Client: The target is the bacterial protein RlpA, a probable endolytic peptidoglycan transglycosylase: MYQFYETGNGSWYGKELHGRATASGERFNMNEYTAAHKYLPFGTIVEVTNINTGKMVTARINDRGPFRHGRVLDLSSKAFSAIANTSQGVIPMEIRIVSYPQLSTQ

The starting nanobody is: QVQLVESGGGLVQAEGSLRLSCLVSGDGFERALLGWYRQAPGKQREFVARIFGEDYIEYADSVRGRFTISKDNSKKTLYLQMGSLQPEDTAVYYCRLLFRGDYWGQGTQVTVSS

Structure prediction before any mutation:
Amino acid sequence: MYQFYETGNGSWYGKELHGRATASGERFNMNEYTAAHKYLPFGTIVEVTNINTGKMVTARINDRGPFRHGRVLDLSSKAFSAIANTSQGVIPMEIRIVSYPQLSTQ
Amino acid sequence: QVQLVESGGGLVQAEGSLRLSCLVSGDGFERALLGWYRQAPGKQREFVARIFGEDYIEYADSVRGRFTISKDNSKKTLYLQMGSLQPEDTAVYYCRLLFRGDYWGQGTQVTVSS
């Protein structure tokens, strides 16, 4: 079982953000398994569990946010769809660390 | 249950090349964090390279520019193309899959002669 990090409500990126720059410098691709988090290092791989259903997805942190109070993570459309219908909007999530980046000094 | 089988190791002269393969059976290949690690005699296992999704790749500094990690989702196979090999690259190479668990192969020996 991966290291527990955080629980809280999370959502997903809208289609209108596809192709825009993220905080990491990558462009957001709604069809990749990525996520935004306020603090986790870019390149962190997380396991995200939909607490209501137990469904899990693996995603890579490449952006900052969400900055709305009460939100802990925004998933790409692809990642969110693996654990919930996007029409649900916001779900309770459990975040576990699969691996921090293995990068040396860059 | 996930199983990983490495192949492609062997004896090669310095400055030579090898391509390692890791065939994965079971679910999760496309969505996993996939990687190569190595262990030289008397040393701890060390990170070599890893890939997540289509194009997020990390390399250890000691192999950057010489090794290339890639994958083929249709064949459920992870690759490591190793170039400019040096005796210091001699090790058992392991593939690793992280998806709803942590899975290792049994390893393949790479020996680089001077």

Where do they meet?

Consultant: On a face of target strands and nearby loops. Numbering is sequential along each chain, with no antibody scheme, and residues are the nanobody's unless I call them the target's. In CDR2, F52 lies against target Y33, I45, T58, A59 and R60, while R50 and E58 hydrogen-bond to the target stretch from S99 to Q102. CDR1 touches target Y33 and I45, and the CDR3 backbone hydrogen-bonds to target Y2. All structures and outcomes here are computed, with no experimental confirmation.

Client: What happens with G53I and L98F?

Consultant: The variant comes out far behind in the prediction. Originally, G53 in CDR2 grazes target E32, and L98 in CDR3 rests on target V98. With both enlarged, no reliable pose emerges. Crowding is plausible, but either mutation could be responsible.

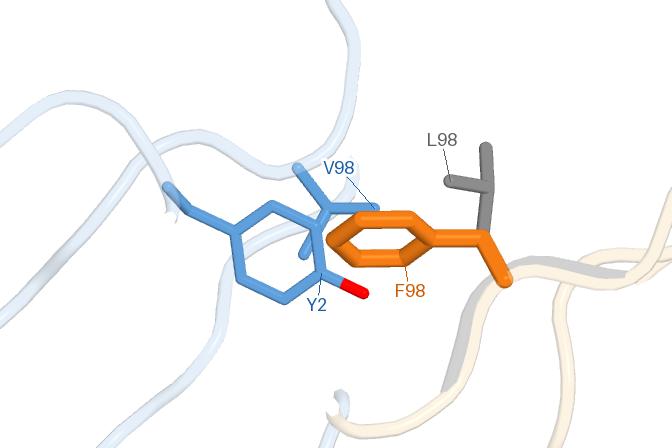
L98F is overlaid on the earlier pose near target Y2 and V98, with the old side chain gray, the new one orange and target residues blue. In every panel, a dashed line is a polar contact in that particular model; only those that persist from model to model count as bonds in the text.

Client: And R31G with L98T?

Consultant: The modelled interface deteriorates sharply, and the nanobody's placement becomes uncertain. Glycine removes the CDR1 side chain that leans on target Y33, while threonine offers target V98 a smaller, more polar partner. Both may cost packing.

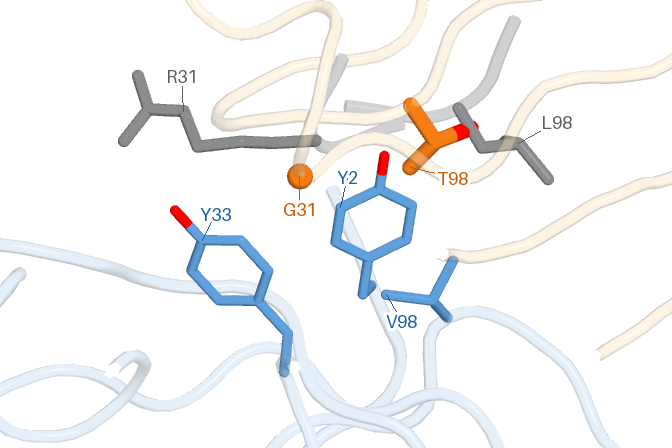
L98T and R31G are shown with target Y2, Y33 and V98.

Client: What about F52V with E58K?

Consultant: This pair falls far behind the start in the prediction, with no dependable pose. Valine probably cannot cover the patch under the F52 ring. Lysine reverses the charge of E58, which lies against target Q102 and hydrogen-bonds to its backbone.

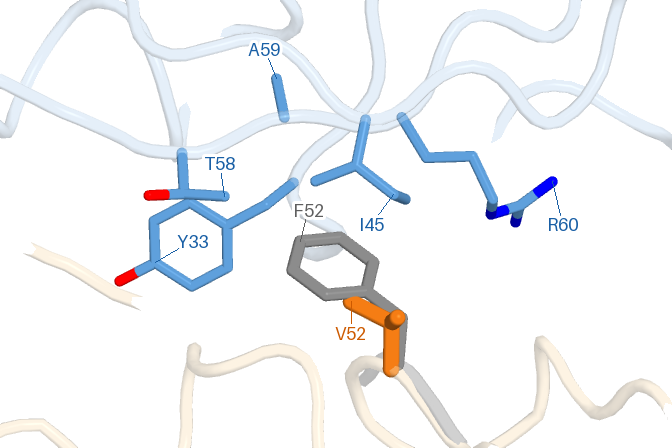
F52V is overlaid on the earlier pose among target Y33, I45, T58, A59 and R60.

Client: How do F52Y and R100I fare?

Consultant: The modelled interface deteriorates greatly, leaving no trustworthy arrangement. Tyrosine adds a hydroxyl where F52 may already fit closely. Isoleucine replaces a CDR3 arginine that hydrogen-bonds to the backbone of target M56. Their effects cannot be separated.

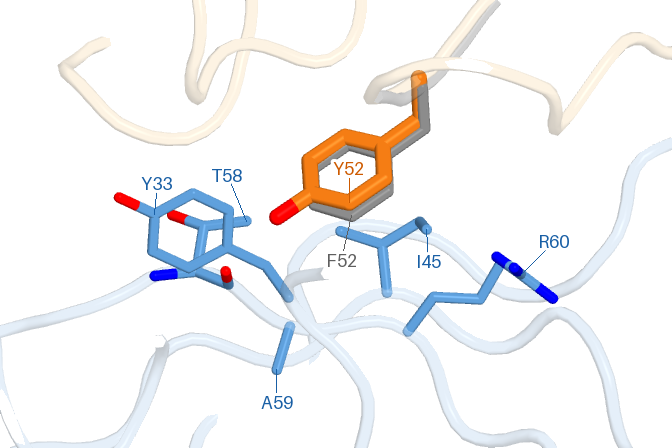
F52Y is placed on the earlier pose beside target Y33, I45, T58, A59 and R60.

Client: What does E58S do alone?

Consultant: It comes out far behind in the prediction, with no convincing pose. Serine is uncharged and probably too short to reproduce glutamate's packing and hydrogen bond at target Q102. The start remains the best design so far.

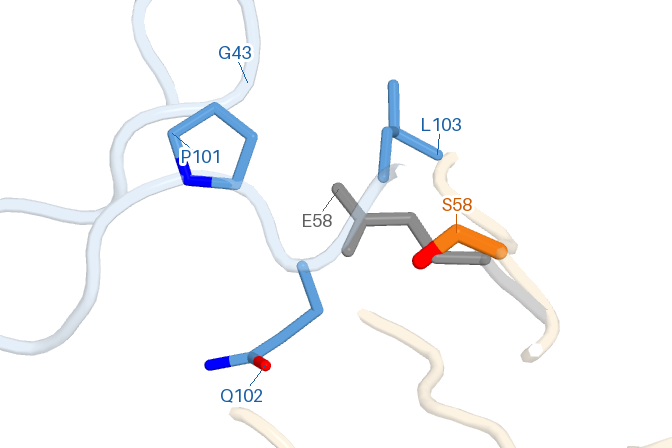
E58S is overlaid on the earlier pose near target G43, P101, Q102 and L103.

Client: And Y59K, next door?

Consultant: That variant comes out far ahead in the prediction and becomes the best design so far. Neither tyrosine nor lysine at this CDR2 position touches the target consistently, so the contacts do not explain the gain. K59 carries forward.

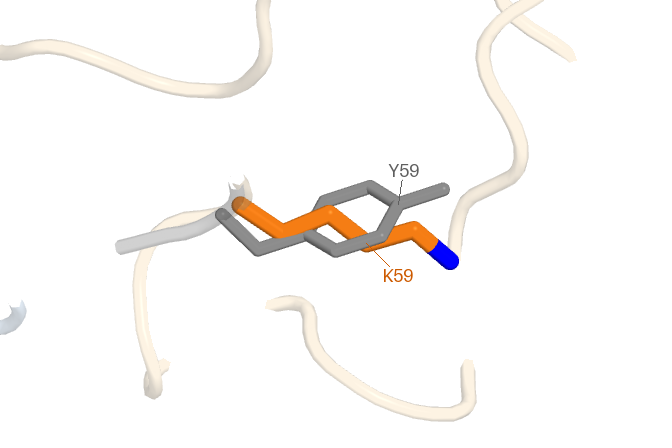
Y59K is shown with no target residue close enough to draw.

Client: On that background, what about E54V and F99L?

Consultant: The modelled interface deteriorates substantially. In CDR2, valine keeps the packing and backbone hydrogen bond of E54 with target E32 while removing a like charge. In CDR3, leucine keeps the backbone bond to target Y2 but loses phenylalanine's contact with target T58. The bond from R100 to the target M56 backbone also disappears. These losses may outweigh any relief of repulsion.

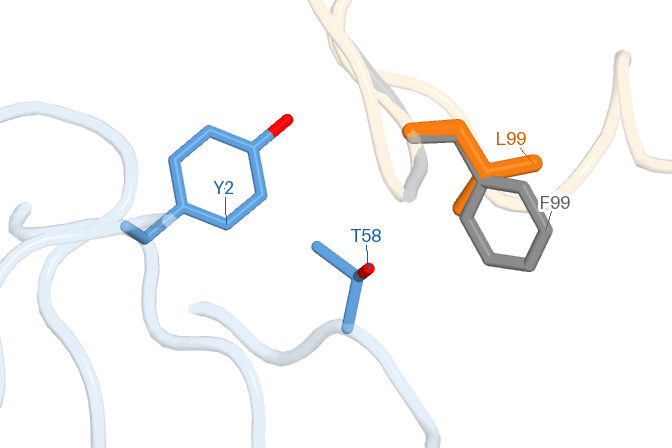
F99L is shown with target Y2 and T58.

Client: And E54L by itself?

Consultant: It lands far behind in the prediction, without a reliable pose. Removing a negative charge beside target E32 sounds helpful, yet both variants with a hydrophobic residue here lose. Perhaps this position needs a polar side chain.

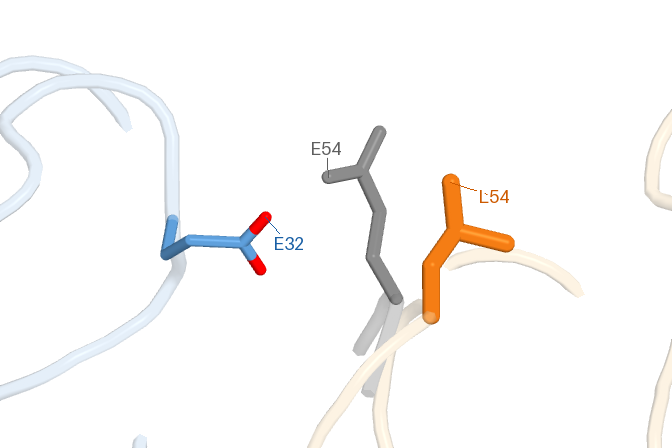
E54L is overlaid on the earlier pose next to target E32.

Client: What do R31M and R100K give?

Consultant: The modelled interface improves, making this the best design so far, and both carry forward with K59. M31 retains arginine's contact with target Y33, adds target V57, and hydrogen-bonds through its backbone to target T58. A flexible, uncharged side chain may settle better against this strand. K100 still touches target M56 and bonds to target Y2, but loses the bond to the target M56 backbone. Elsewhere, E30 gains a salt bridge with target K78, while D55 comes near the like-charged target E32. Neither mutation can take sole credit.

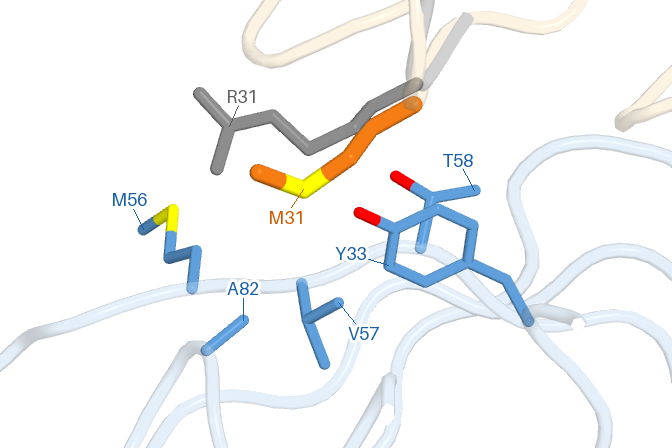
R31M is shown with target Y33, M56, V57, T58 and A82.

Client: How about R50E with E58F?

Consultant: The prediction puts it far behind, with no settled placement. R50 hydrogen-bonds to target S99 and the target Y100 backbone, and E58 lies against target P101 and Q102, bonding to the latter's backbone. A reversed charge and a nonpolar ring probably dismantle that network.

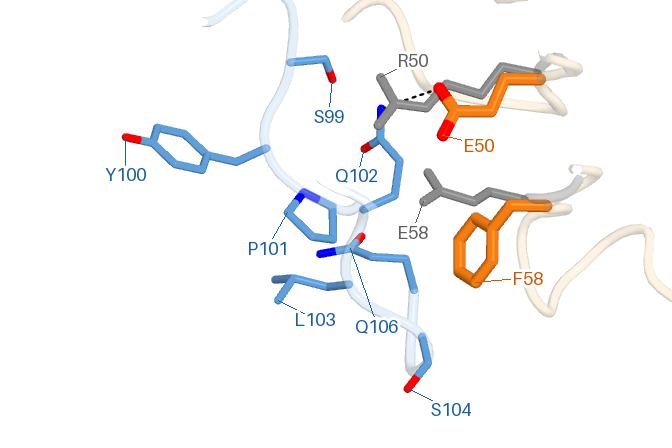
E58F and R50E are shown along the target stretch from S99 to Q106.

Client: What about L33I in CDR1?

Consultant: The modelled interface deteriorates markedly. Isoleucine keeps leucine's contact with target I45 and adds target V98, but Y56 loses its contact with target G43. Branching nearer the backbone may shift the fit, though these small contact changes hardly explain so large a drop.

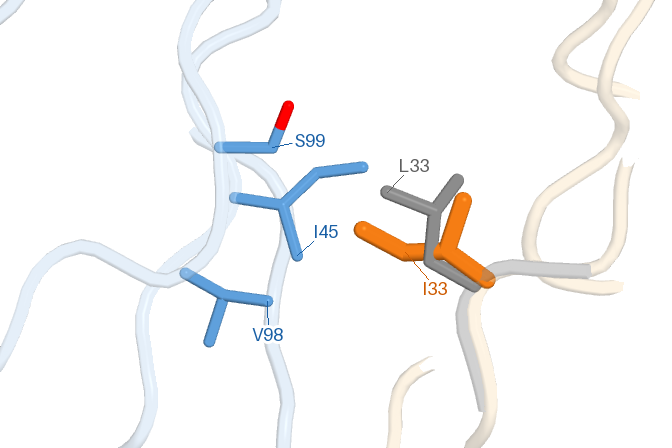
L33I is shown with target I45, V98 and S99.

Client: And Y56H with L98F?

Consultant: Together they come out far behind in the prediction. In CDR2, histidine keeps tyrosine's contact with target R60 but loses target G43. F98 reaches target Y2 as well as target V98, yet L33 leaves target I45 and F99 loses its backbone bond to target Y2. The larger residue at 98 may gain contact at its neighbours' expense.

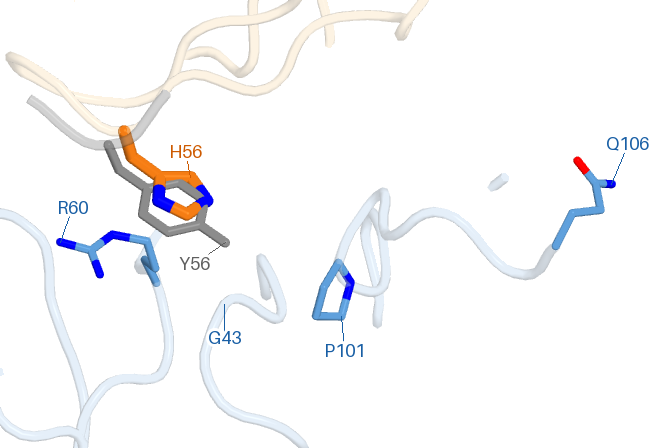
Y56H is shown with target G43, R60, P101 and Q106.

Client: What if L98F accompanies F52D?

Consultant: The modelled interface deteriorates severely, and no credible pose remains. Aspartate puts a small, charged group where the F52 ring covers target Y33, I45 and their neighbours, probably sacrificing nonpolar packing. L98F, facing target V98, may contribute too.

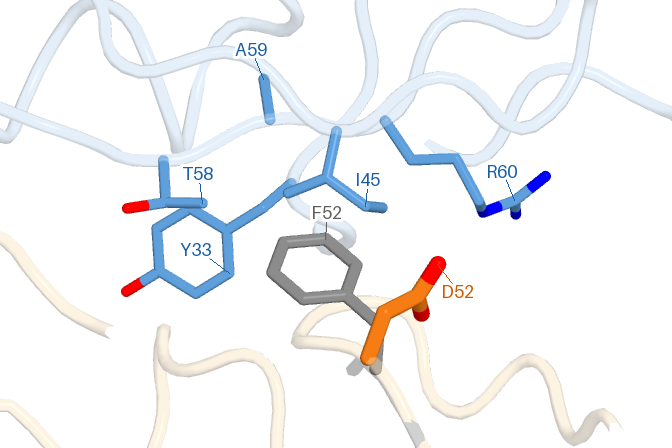
F52D is overlaid on the earlier pose among target Y33, I45, T58, A59 and R60.

Client: How does G53E do?

Consultant: It falls far behind in the prediction. Where glycine only brushes target E32, glutamate presses against target E32 and Y33 and hydrogen-bonds to the latter's backbone. Repulsion from target E32 may outweigh those additions. Since the G53I variant also loses, the loop may need glycine's small size or flexibility.

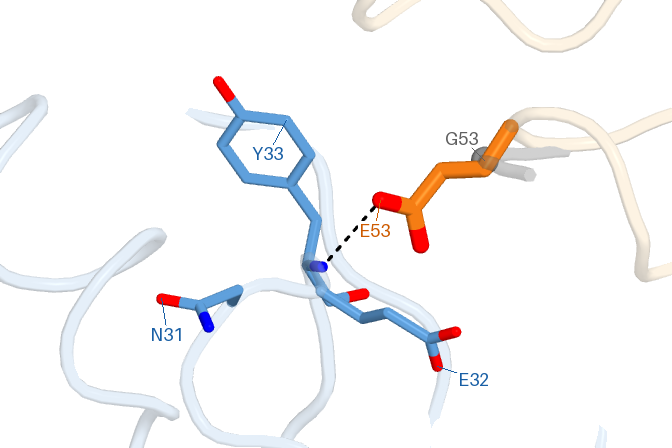
G53E is shown with target N31, E32 and Y33.

Client: What about G28Y with F99V?

Consultant: This variant comes out ahead in the prediction, so both mutations join the best design so far. In CDR1, G28 has no consistent contact, whereas tyrosine just reaches target M56. V99 preserves the backbone bond to target Y2, and M31 gains packing against target M56 and T58. The pair may help methionine settle onto the strand, though their separate contributions are unknown.

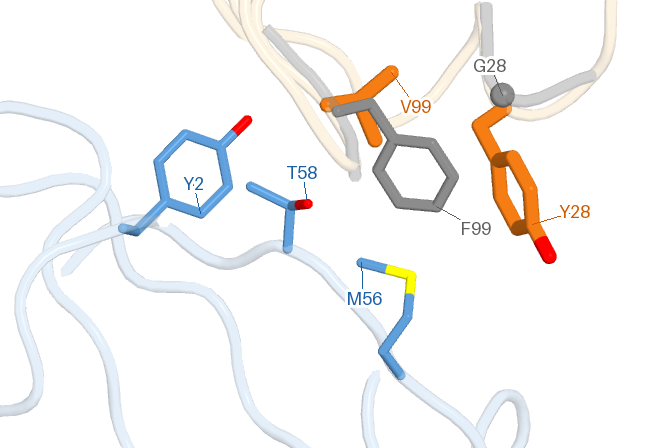
F99V and G28Y are shown with target Y2, M56 and T58.

Client: And M31R with V99F, restoring both original residues?

Consultant: The modelled interface deteriorates steeply. R31 touches only target Y33, giving up methionine's contacts with target M56, V57 and T58. F99 keeps its backbone bond and now touches target T58, but E30 loses target Y33 and its salt bridge with target K78, and Y56 loses target G43. This supports M31 and V99 as a pair without isolating either.

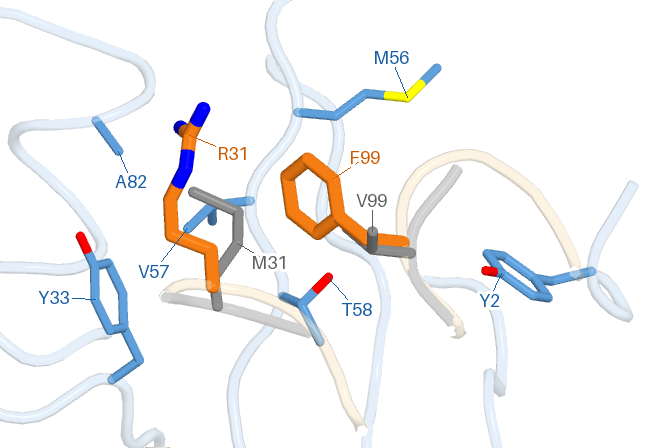
M31R and V99F are shown with target Y2, Y33, M56, V57, T58 and A82.

Client: Which design is best overall?

Consultant: The one carrying G28Y, R31M, Y59K, F99V and R100K. It comes out far ahead of the start in the prediction, with a confidently modelled interface. Its sequence is: QVQLVESGGGLVQAEGSLRLSCLVSGDYFEMALLGWYRQAPGKQREFVARIFGEDYIEKADSVRGRFTISKDNSKKTLYLQMGSLQPEDTAVYYCRLLVKGDYWGQGTQVTVSS

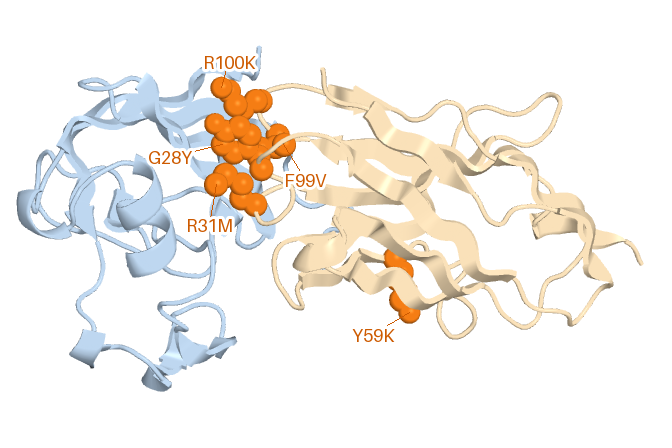
The whole final complex shows the target in pale blue and the nanobody in pale orange, with side chains that differ from the start as orange spheres.

Client: So what does this target want from a binder?

Consultant: The predictions favor closely fitted, largely nonpolar side chains across the strands: phenylalanine at 52 over target Y33, I45 and T58 to R60, methionine at 31 along target M56 to T58, leucines at 33 and 98 against target I45 and V98, and tyrosine at 56 against target G43 and R60.

Around these, they favor polar partners: R50 and E58 for the target's S99 to Q102 stretch, and E30 for target K78. The backbone of residues 99 to 101 holds target Y2, with valine and lysine accommodated at 99 and 100. Lysine at 59 is strongly favored, for reasons the contacts leave open.

They disfavor serine at 58, isoleucine at 33, leucine at 54 and glutamate at 53. Replacing F52, R50 or L98 also looks risky, although that evidence comes only from paired mutations. An added contact is no guarantee of a better modelled interface, especially when it displaces others or brings like charges together.